# Shaping a nanobody against a TfoX N-terminal domain

The target is a bacterial TfoX N-terminal domain-containing protein.

Target sequence: MADDSFKNYVLDQLSTLPELRAKAMFGGVGLYQGARFFGILFAGRLYFKVSDNSRAAYVAHGMTPFTYTRGERTMTMSYYEVPVAVLDNREELIVWATQAIQAASTSAAKTPAKRPSRSASRRSRKG

Starting nanobody, numbered sequentially rather than by an antibody scheme: QVQLVESGGGLVQAGGSLRLSCAASGFTFPIRAAHWYRQAPGKEREWVAAINVRSGYTHYADSVKGRFTISRDNAKNTVYLQMNSLKPEDTAVYYCNVRSYSSSGEIETYWGQGTQVTVSA

Predicted starting complex, target first:
């Protein structure tokens, strides 16, 4: 319920992206352009897929990757938190989102976040 | 019943102009964004332009930037595409695509039937 207003804000900020889709996922929302998984909404934060080329900009803003826990292990995804200054600037946000979509396309050989081996419900990992 | 009606297509000589319209009706929730796409024979559908209908923020494909202008008239619930300096490669069926958000924030999208634009050399 608290995430609905943030979700709506982010979707409005991204509204000029072609083929934008939002899908519920465990604990959050996955953002797609067509079939490309480029973003995550989780716990009131926005994360974008990074490439080797785009990571430096996120790190320069002090941003860190999305992580989640399976048992006692911490899993890290190549999605970094979007700085609030970028999120609130539509022009800049669209640039960063476009780079994230491109990063999701060029890493298409990488496993999507919803593969069974990463799901706690399909394969238990020692907590 | 949600309806999107495109109009304004036709035959025009290279260098000419056309204005496309997309009139929307029957939406349960407010329209949030409108997009134009086009599809030339034998090609994949291509995104052209978008507008956030509340803020007026616009975004264009590189191939049309500077020549095409997307706009809207909130009172008429209509979105426009002004196409200037038309080239033969702009020949395509142009489709209106409209996004509405449900109360839970689910994205609902709707397509028009398309309007033909033909640009002769």
């Amino acid at each position: 319920m608290a995430d609905d207003s943030f979700k709506n804000y982010v979707l409005d900020q991204l509204s000029t992206l072609p083929e934008l889709r939002a899908k519920a996922m465990f604990g959050g929302v996955g953002l797609y352009q067509g079939a490309r998984f480029f973003g995550i909404l989780f716990a009131g934060r926005l994360y974008f897929k990074v490439s080797d080329n785009s990571r430096a900009a996120y790190v320069a803003h002090g941003m860190t990757p999305f992580t989640y826990t399976r048992g006692e292990r911490t899993m890290t995804m190549s999605y970094y938190e979007v700085p609030v200054a970028v999120l609130d600037n539509r022009e800049e946000l669209i640039v960063w989102a476009t780079q994230a979509i491109q990063a999701a396309s060029t890493s298409a050989a990488k496993t999507p976040a919803k593969r069974p081996s990463r799901s706690a419900s399909r394969r238990s990992r020692k907590g | 019943q949600v309806q999107l009606v495109e109009s304004g297509g036709g035959l025009v000589q290279a260098g000419g102009s056309l204005r496309l319209s997309c009139a929307a009706s029957g939406f349960t929730f407010p329209i949030r964004a409108a997009h134009w796409y086009r599809q030339a024979p034998g090609k994949e559908r291509e995104w052209v332009a978008a507008i956030n209908v509340r803020s007026g923020y616009t975004h264009y494909a590189d191939s049309v930037k500077g020549r095409f202008t997307i706009s809207r008239d909130n009172a008429k619930n209509t979105v426009y595409l002004q196409m200037n300096s038309l080239k033969p490669e702009d020949t395509a069926v142009y489709y209106c695509n409209v996004r509405s958000y449900s109360s839970s924030g689910e994205i609902e999208t709707y397509w028009g039937q398309g309007t033909q634009v033909t640009v002769s050399a």

All structures and changes in binding described here come from a computational model, not from measurement.

## The CDR2 edge

The first mutant carries Y57I. Tyr57, in the binder's CDR2 loop, rests against Thr16, Arg90 and Glu91 of the target. The prediction for Y57I is a much worse binder. The model cannot place it on the target with confidence, perhaps because a short, branched side chain cannot cover the surface that a flat ring does. The starting sequence remains the working design.

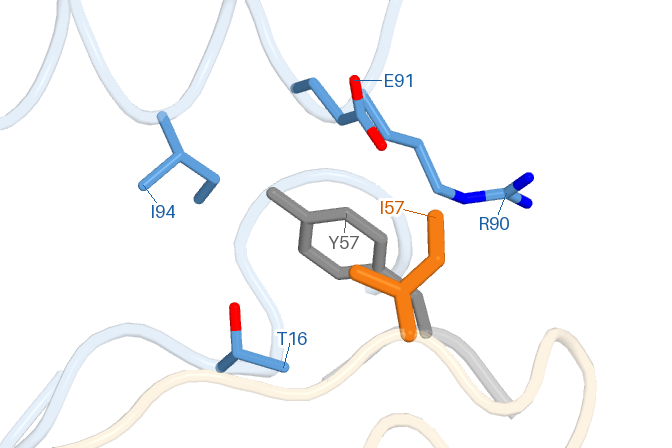
Y57I is shown with the old side chain in gray, the new one in orange, and target residues Thr16, Arg90, Glu91 and Ile94 in blue. The close-ups each come from a single predicted structure, whose polar contacts are dashed; a bond that most other predictions lack is treated as absent in the text.

Y57W exchanges the same tyrosine for a larger ring system. Applied to this binder, it is predicted to be roughly neutral for binding. Trp57 keeps the contact with target Arg90 and trades Thr16 and Glu91 for Ile94, which suggests that one aromatic face can stand in for another. Tyr57 stays.

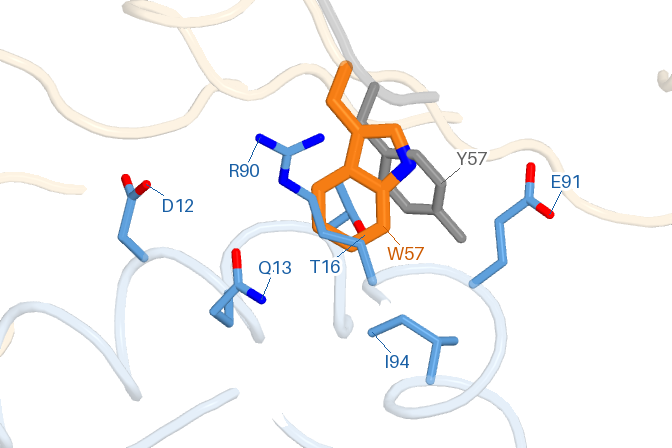
Y57W is shown among target residues including Thr16, Arg90, Glu91 and Ile94.

R54Y replaces the binder arginine that forms a salt bridge with target Asp12. Introduced into the working design, it produces a large loss in predicted binding. No reliable docking emerges. Tyrosine has no positive charge to offer the carboxylate, so the missing ion pair is a likely cause, and Arg54 is retained.

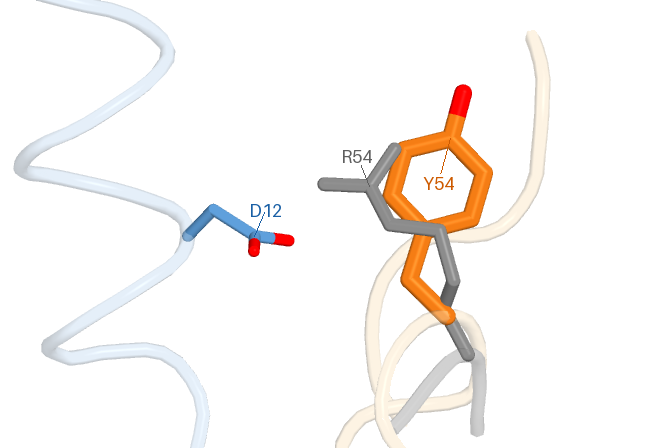
R54Y is shown beside target Asp12.

## Around target Ser15 and Thr16

R99F alters CDR3, where Arg99 hydrogen-bonds to the backbone of target Ser15 and Leu17 and lies against Leu20. In this model, the change appears to leave the binder far better at binding. Phe99 gives up those contacts and settles against Ser15. Elsewhere, binder Tyr101 gains a hydrogen bond to the target's Asp12 backbone, and the backbone of binder Ser104 gains one to target Lys7. A neutral ring probably costs less to bury than a charged group and may let the loop seat better. R99F joins the working design.

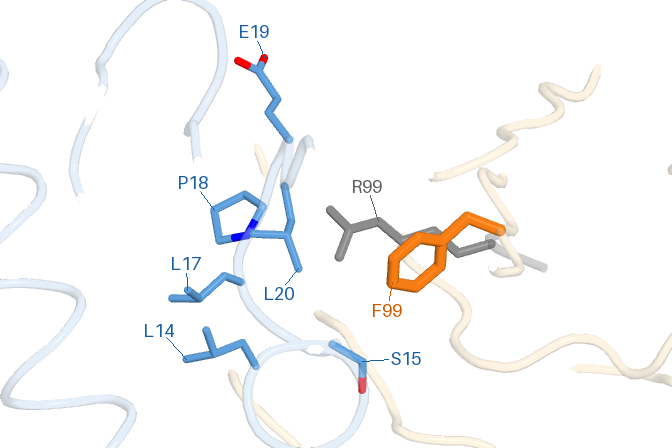
R99F is shown with nearby target residues, including Ser15, Leu17 and Leu20.

H59Y changes a CDR2 histidine that hydrogen-bonds to the backbone of target Thr16 and touches both Thr16 and Ile94. The computed result is a much poorer binder, with no dependable position on the target. The longer tyrosine probably cannot make the same hydrogen bond within the same space. His59 is kept.

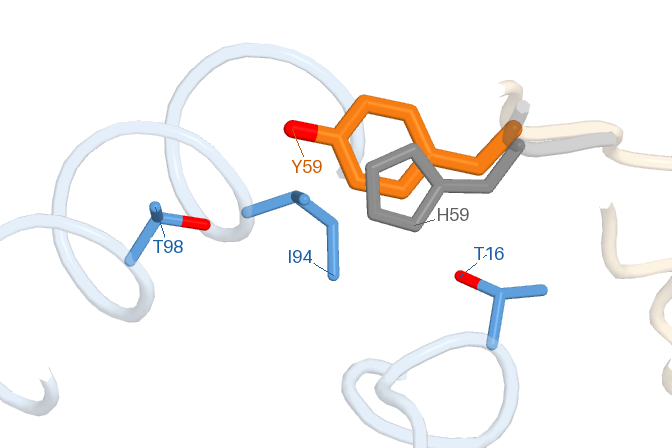
H59Y is shown with target Thr16, Ile94 and Thr98.

Binder Asn52, changed in N52F, hydrogen-bonds to the backbone and side chain of target Asp12 and to Ser15. The change is predicted to be strongly detrimental to binding, and the arrangement of the complex becomes uncertain. Phenylalanine adds bulk and has no side-chain donor or acceptor, so it likely leaves these polar groups unsatisfied. Asn52 stays.

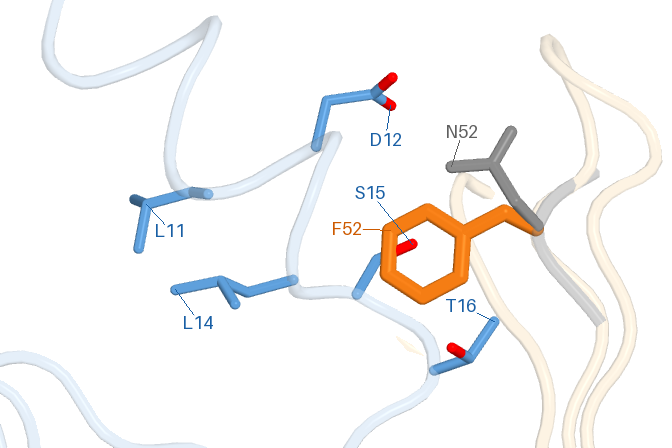
N52F, laid onto the working design's pose, is shown with target residues including Asp12, Ser15 and Thr16.

## Facing target Arg90

S55D places a carboxylate where binder Ser55 only grazes target Arg90. In the working design, it produces a gain in predicted binding. Asp55 forms a salt bridge with Arg90, although it also sits near the like charge of target Asp12, and the hydrogen bond from binder Ser104 to target Lys7 disappears. The ion pair may contribute, or aspartate may simply suit the shape of the loop. S55D is carried forward with R99F.

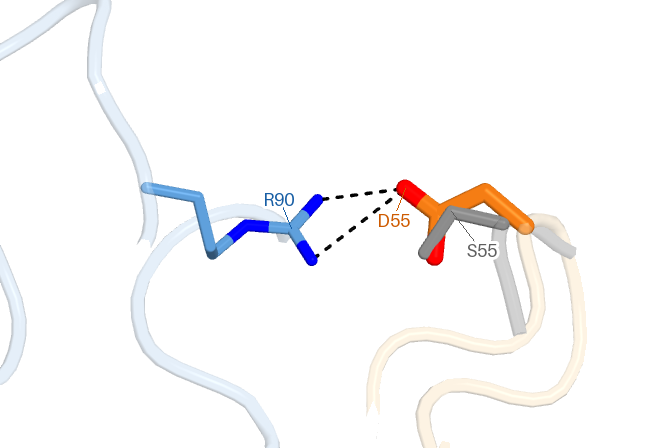
S55D is shown beside target Arg90.

Y57K puts a lysine in place of the binder ring, which now leans on target Arg90. The modelled mutant appears far worse at binding. Lys57 makes only glancing contact with target Thr16 and Arg90. Binder His59 loses touch with target Ile94, while binder Tyr101 picks up target Asn8. A flexible, positive chain is probably a poor substitute for a ring beside an arginine, and the change is dropped.

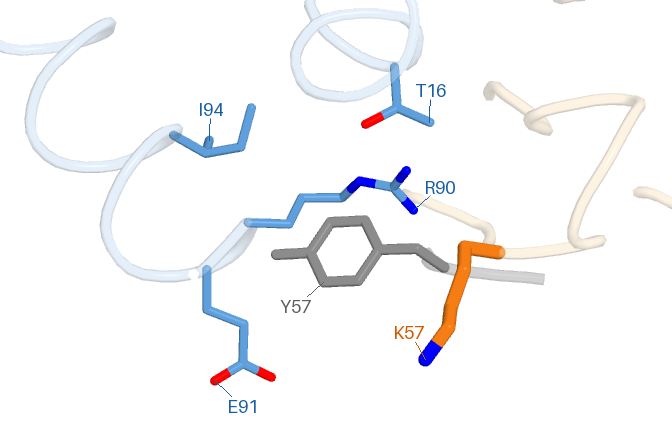
Y57K is shown with target Thr16, Arg90, Glu91 and Ile94.

## Across CDR1 and CDR2

F29L changes a CDR1 residue that has no lasting contact with the target. The prediction is essentially no change in binding. Leu29 also stays clear of the target, which probably explains the indifference, although binder Tyr101 again gains contact with target Asn8. The working design keeps Phe29.

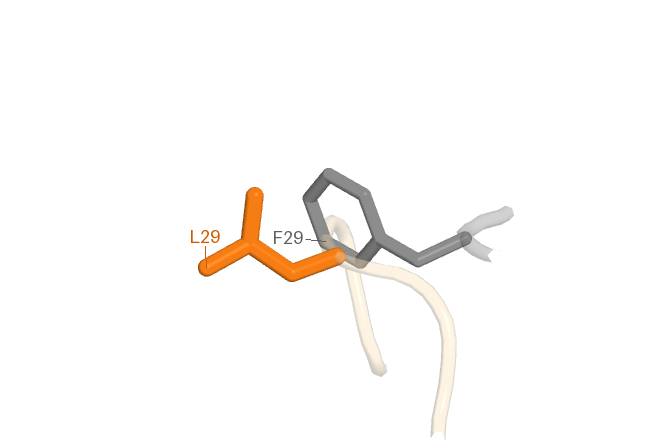
F29L is shown with no target residue close enough to draw.

A50V enlarges binder Ala50, whose methyl group sits against target Thr16. Applied to this binder, it is predicted to be highly detrimental. The model finds no convincing bound arrangement. Valine is only modestly larger than alanine, so the result suggests very little spare room against Thr16. Ala50 stays.

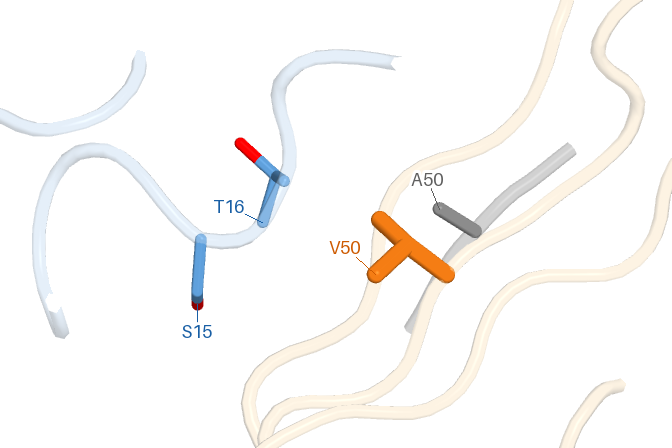
A50V is shown with target Ser15 and Thr16.

Y57F removes just the hydroxyl from the binder ring that lies on target Arg90. Introduced into the working design, it produces no clear net change in computed binding. Phe57 contacts target Thr16, Arg90 and Glu91. Together with the tryptophan mutant, this points to the ring as the useful part of Tyr57, which remains in place.

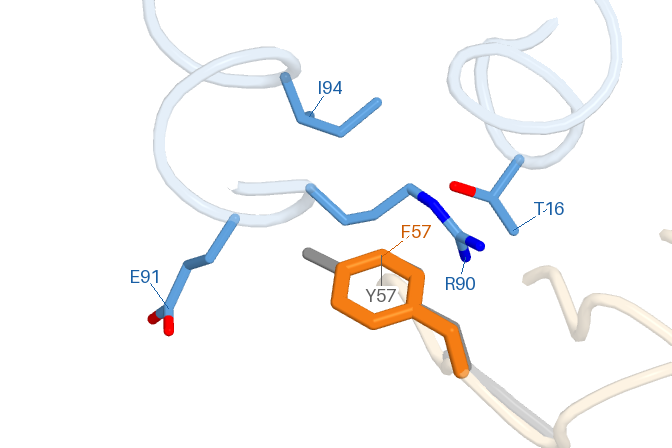
Y57F is shown with target Thr16, Arg90, Glu91 and Ile94.

A50Y swaps the binder's methyl group against target Thr16 for a phenolic side chain. In this model, it appears to leave the nanobody far less able to bind, and its placement on the target is unreliable. As with valine, crowding is the likely reason, and the change is set aside.

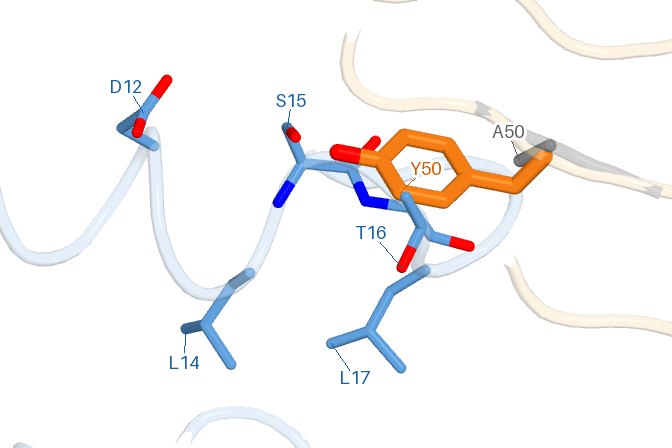
A50Y, laid onto the working design's pose, is shown with target residues including Ser15, Thr16 and Leu17.

Y57E puts a negative charge where binder Tyr57 meets target Arg90. The predicted outcome is a much weaker binder. Glu57 does lie against Arg90 and form a salt bridge with it, and binder Glu106 gains contact with target Lys23. However, binder His59 loses both its hydrogen bond to the target's Thr16 backbone and its contact with Ile94. A complementary charge apparently cannot replace the ring, which may also steady His59. Tyr57 is retained.

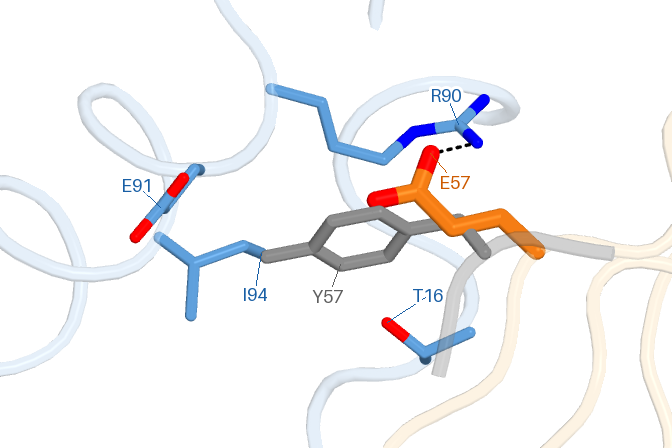
Y57E is shown with target Thr16, Arg90, Glu91 and Ile94.

A33G removes the CDR1 methyl group that rests on target Ser15. The change is predicted to be detrimental to binding, though less severely than those at position 50. Gly33 scarcely reaches Ser15. Lost packing and a more flexible backbone could both contribute, and Ala33 stays.

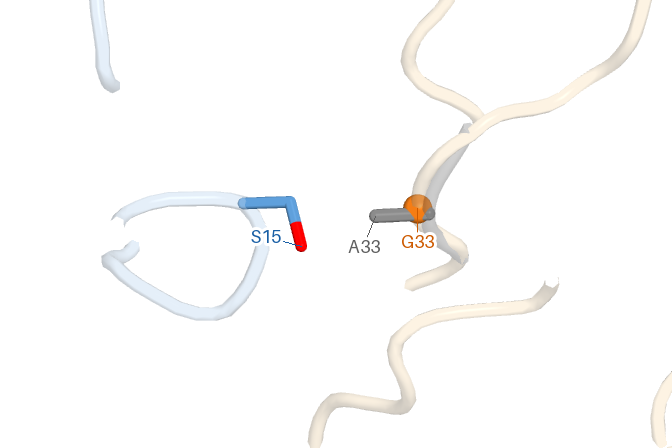
A33G is shown beside target Ser15, with the old binder laid onto the new pose.

D55G removes the binder carboxylate that pairs with target Arg90 and lies near target Asp12. It produces about the same predicted binding as the working design. Gly55 has no persistent target contact, and binder Asn52 loses its hydrogen bonds to target Asp12 and Ser15. Meanwhile, binder Tyr101 gains contact with target Asn8 and Asp12, including a hydrogen bond to the Asp12 side chain.

The salt bridge therefore seems dispensable. The new contacts and the relief of charge repulsion may offset its loss, or glycine and aspartate, both common in turns, may each suit this loop. Asp55 is kept.

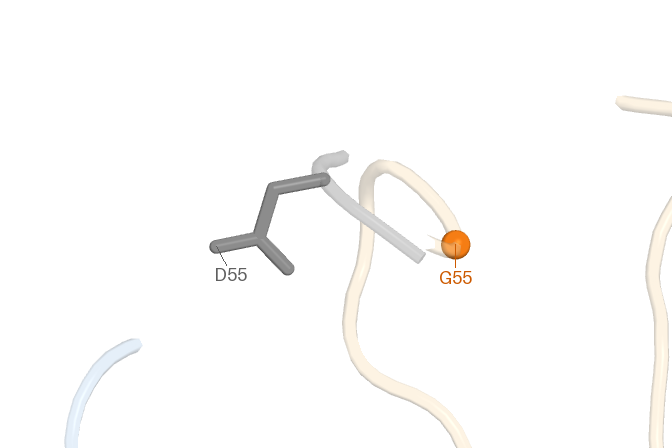
D55G is shown with the old binder laid onto the new pose and no target residue close enough to draw.

## The flank of CDR3

T109D changes a CDR3 threonine that makes no consistent contact with the target. In this model, it appears to leave the nanobody better at binding. Asp109 makes no consistent contact either, but other binder residues shift. Tyr57 reaches target Ile94 as His59 leaves it, and Tyr101 gains contact with target Asn8 and a hydrogen bond to Asp12. The effect may be indirect, through loop shape or overall charge, but the contacts do not establish a cause. T109D enters the working design.

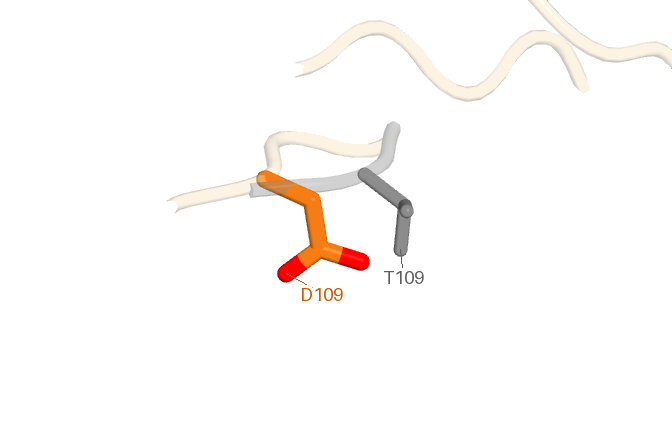
T109D is shown with no target residue near enough to appear.

## Opposite target Thr16

A50K introduces a long, flexible, charged side chain where binder Ala50 touches target Thr16. The prediction is a far worse binder, for which the model settles on no trustworthy complex. Branched, aromatic and charged replacements all fare alike here, so size is the likeliest common cause. The change is not adopted.

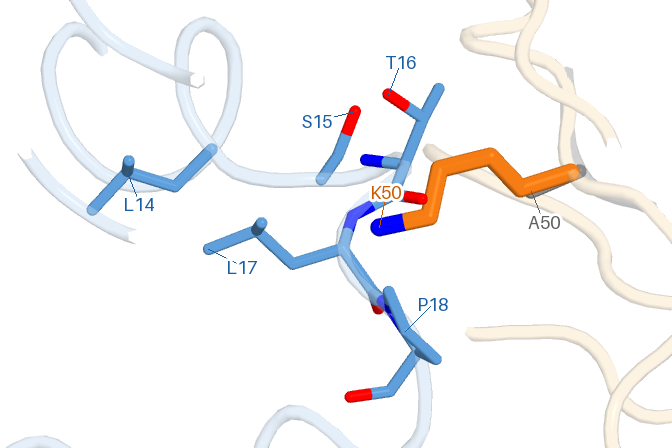
A50K, laid onto the working design's pose, is shown with target residues Leu14 through Pro18.

## The interface as a whole

The best design carries R99F/S55D/T109D. It is predicted to bind far better than the starting nanobody, and its interface is modelled with confidence.

Final sequence: QVQLVESGGGLVQAGGSLRLSCAASGFTFPIRAAHWYRQAPGKEREWVAAINVRDGYTHYADSVKGRFTISRDNAKNTVYLQMNSLKPEDTAVYYCNVFSYSSSGEIEDYWGQGTQVTVSA

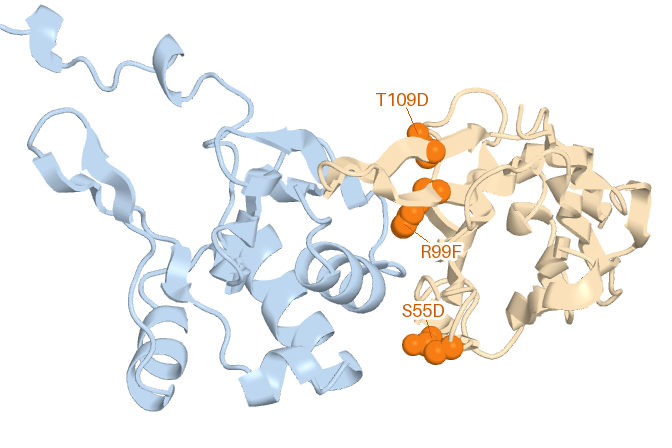
The final complex is shown with the target in pale blue, the binder in pale orange and the R99F/S55D/T109D side chains as orange spheres.

The predictions favor a binder that fits closely around target Asp12, Ser15 and Thr16. On the binder, this means alanine at positions 33 and 50, compact hydrogen-bonding side chains at Asn52 and His59, and the positive Arg54 opposite Asp12. Position 57 calls for an aromatic ring against target Arg90, with tyrosine, phenylalanine and tryptophan serving about equally. Phenylalanine in place of arginine at 99 gives the largest predicted gain. Aspartate is favored over the starting residues at 55 and 109, although glycine does about as well at 55.

Other binder residues contribute in the model but are untested. His35, Tyr37 and Trp47 meet the target between Ser15 and Glu19, Tyr101 lies along the helix from Asn8 to Asp12, and Glu106 and Ile107 follow the strand from Leu20 to Ala24.

The predictions argue against enlarging Ala50, trimming Ala33 to glycine, or putting bulky six-membered rings at 52, 54 or 59. They also disfavor giving up the ring at 57, even in exchange for a salt bridge.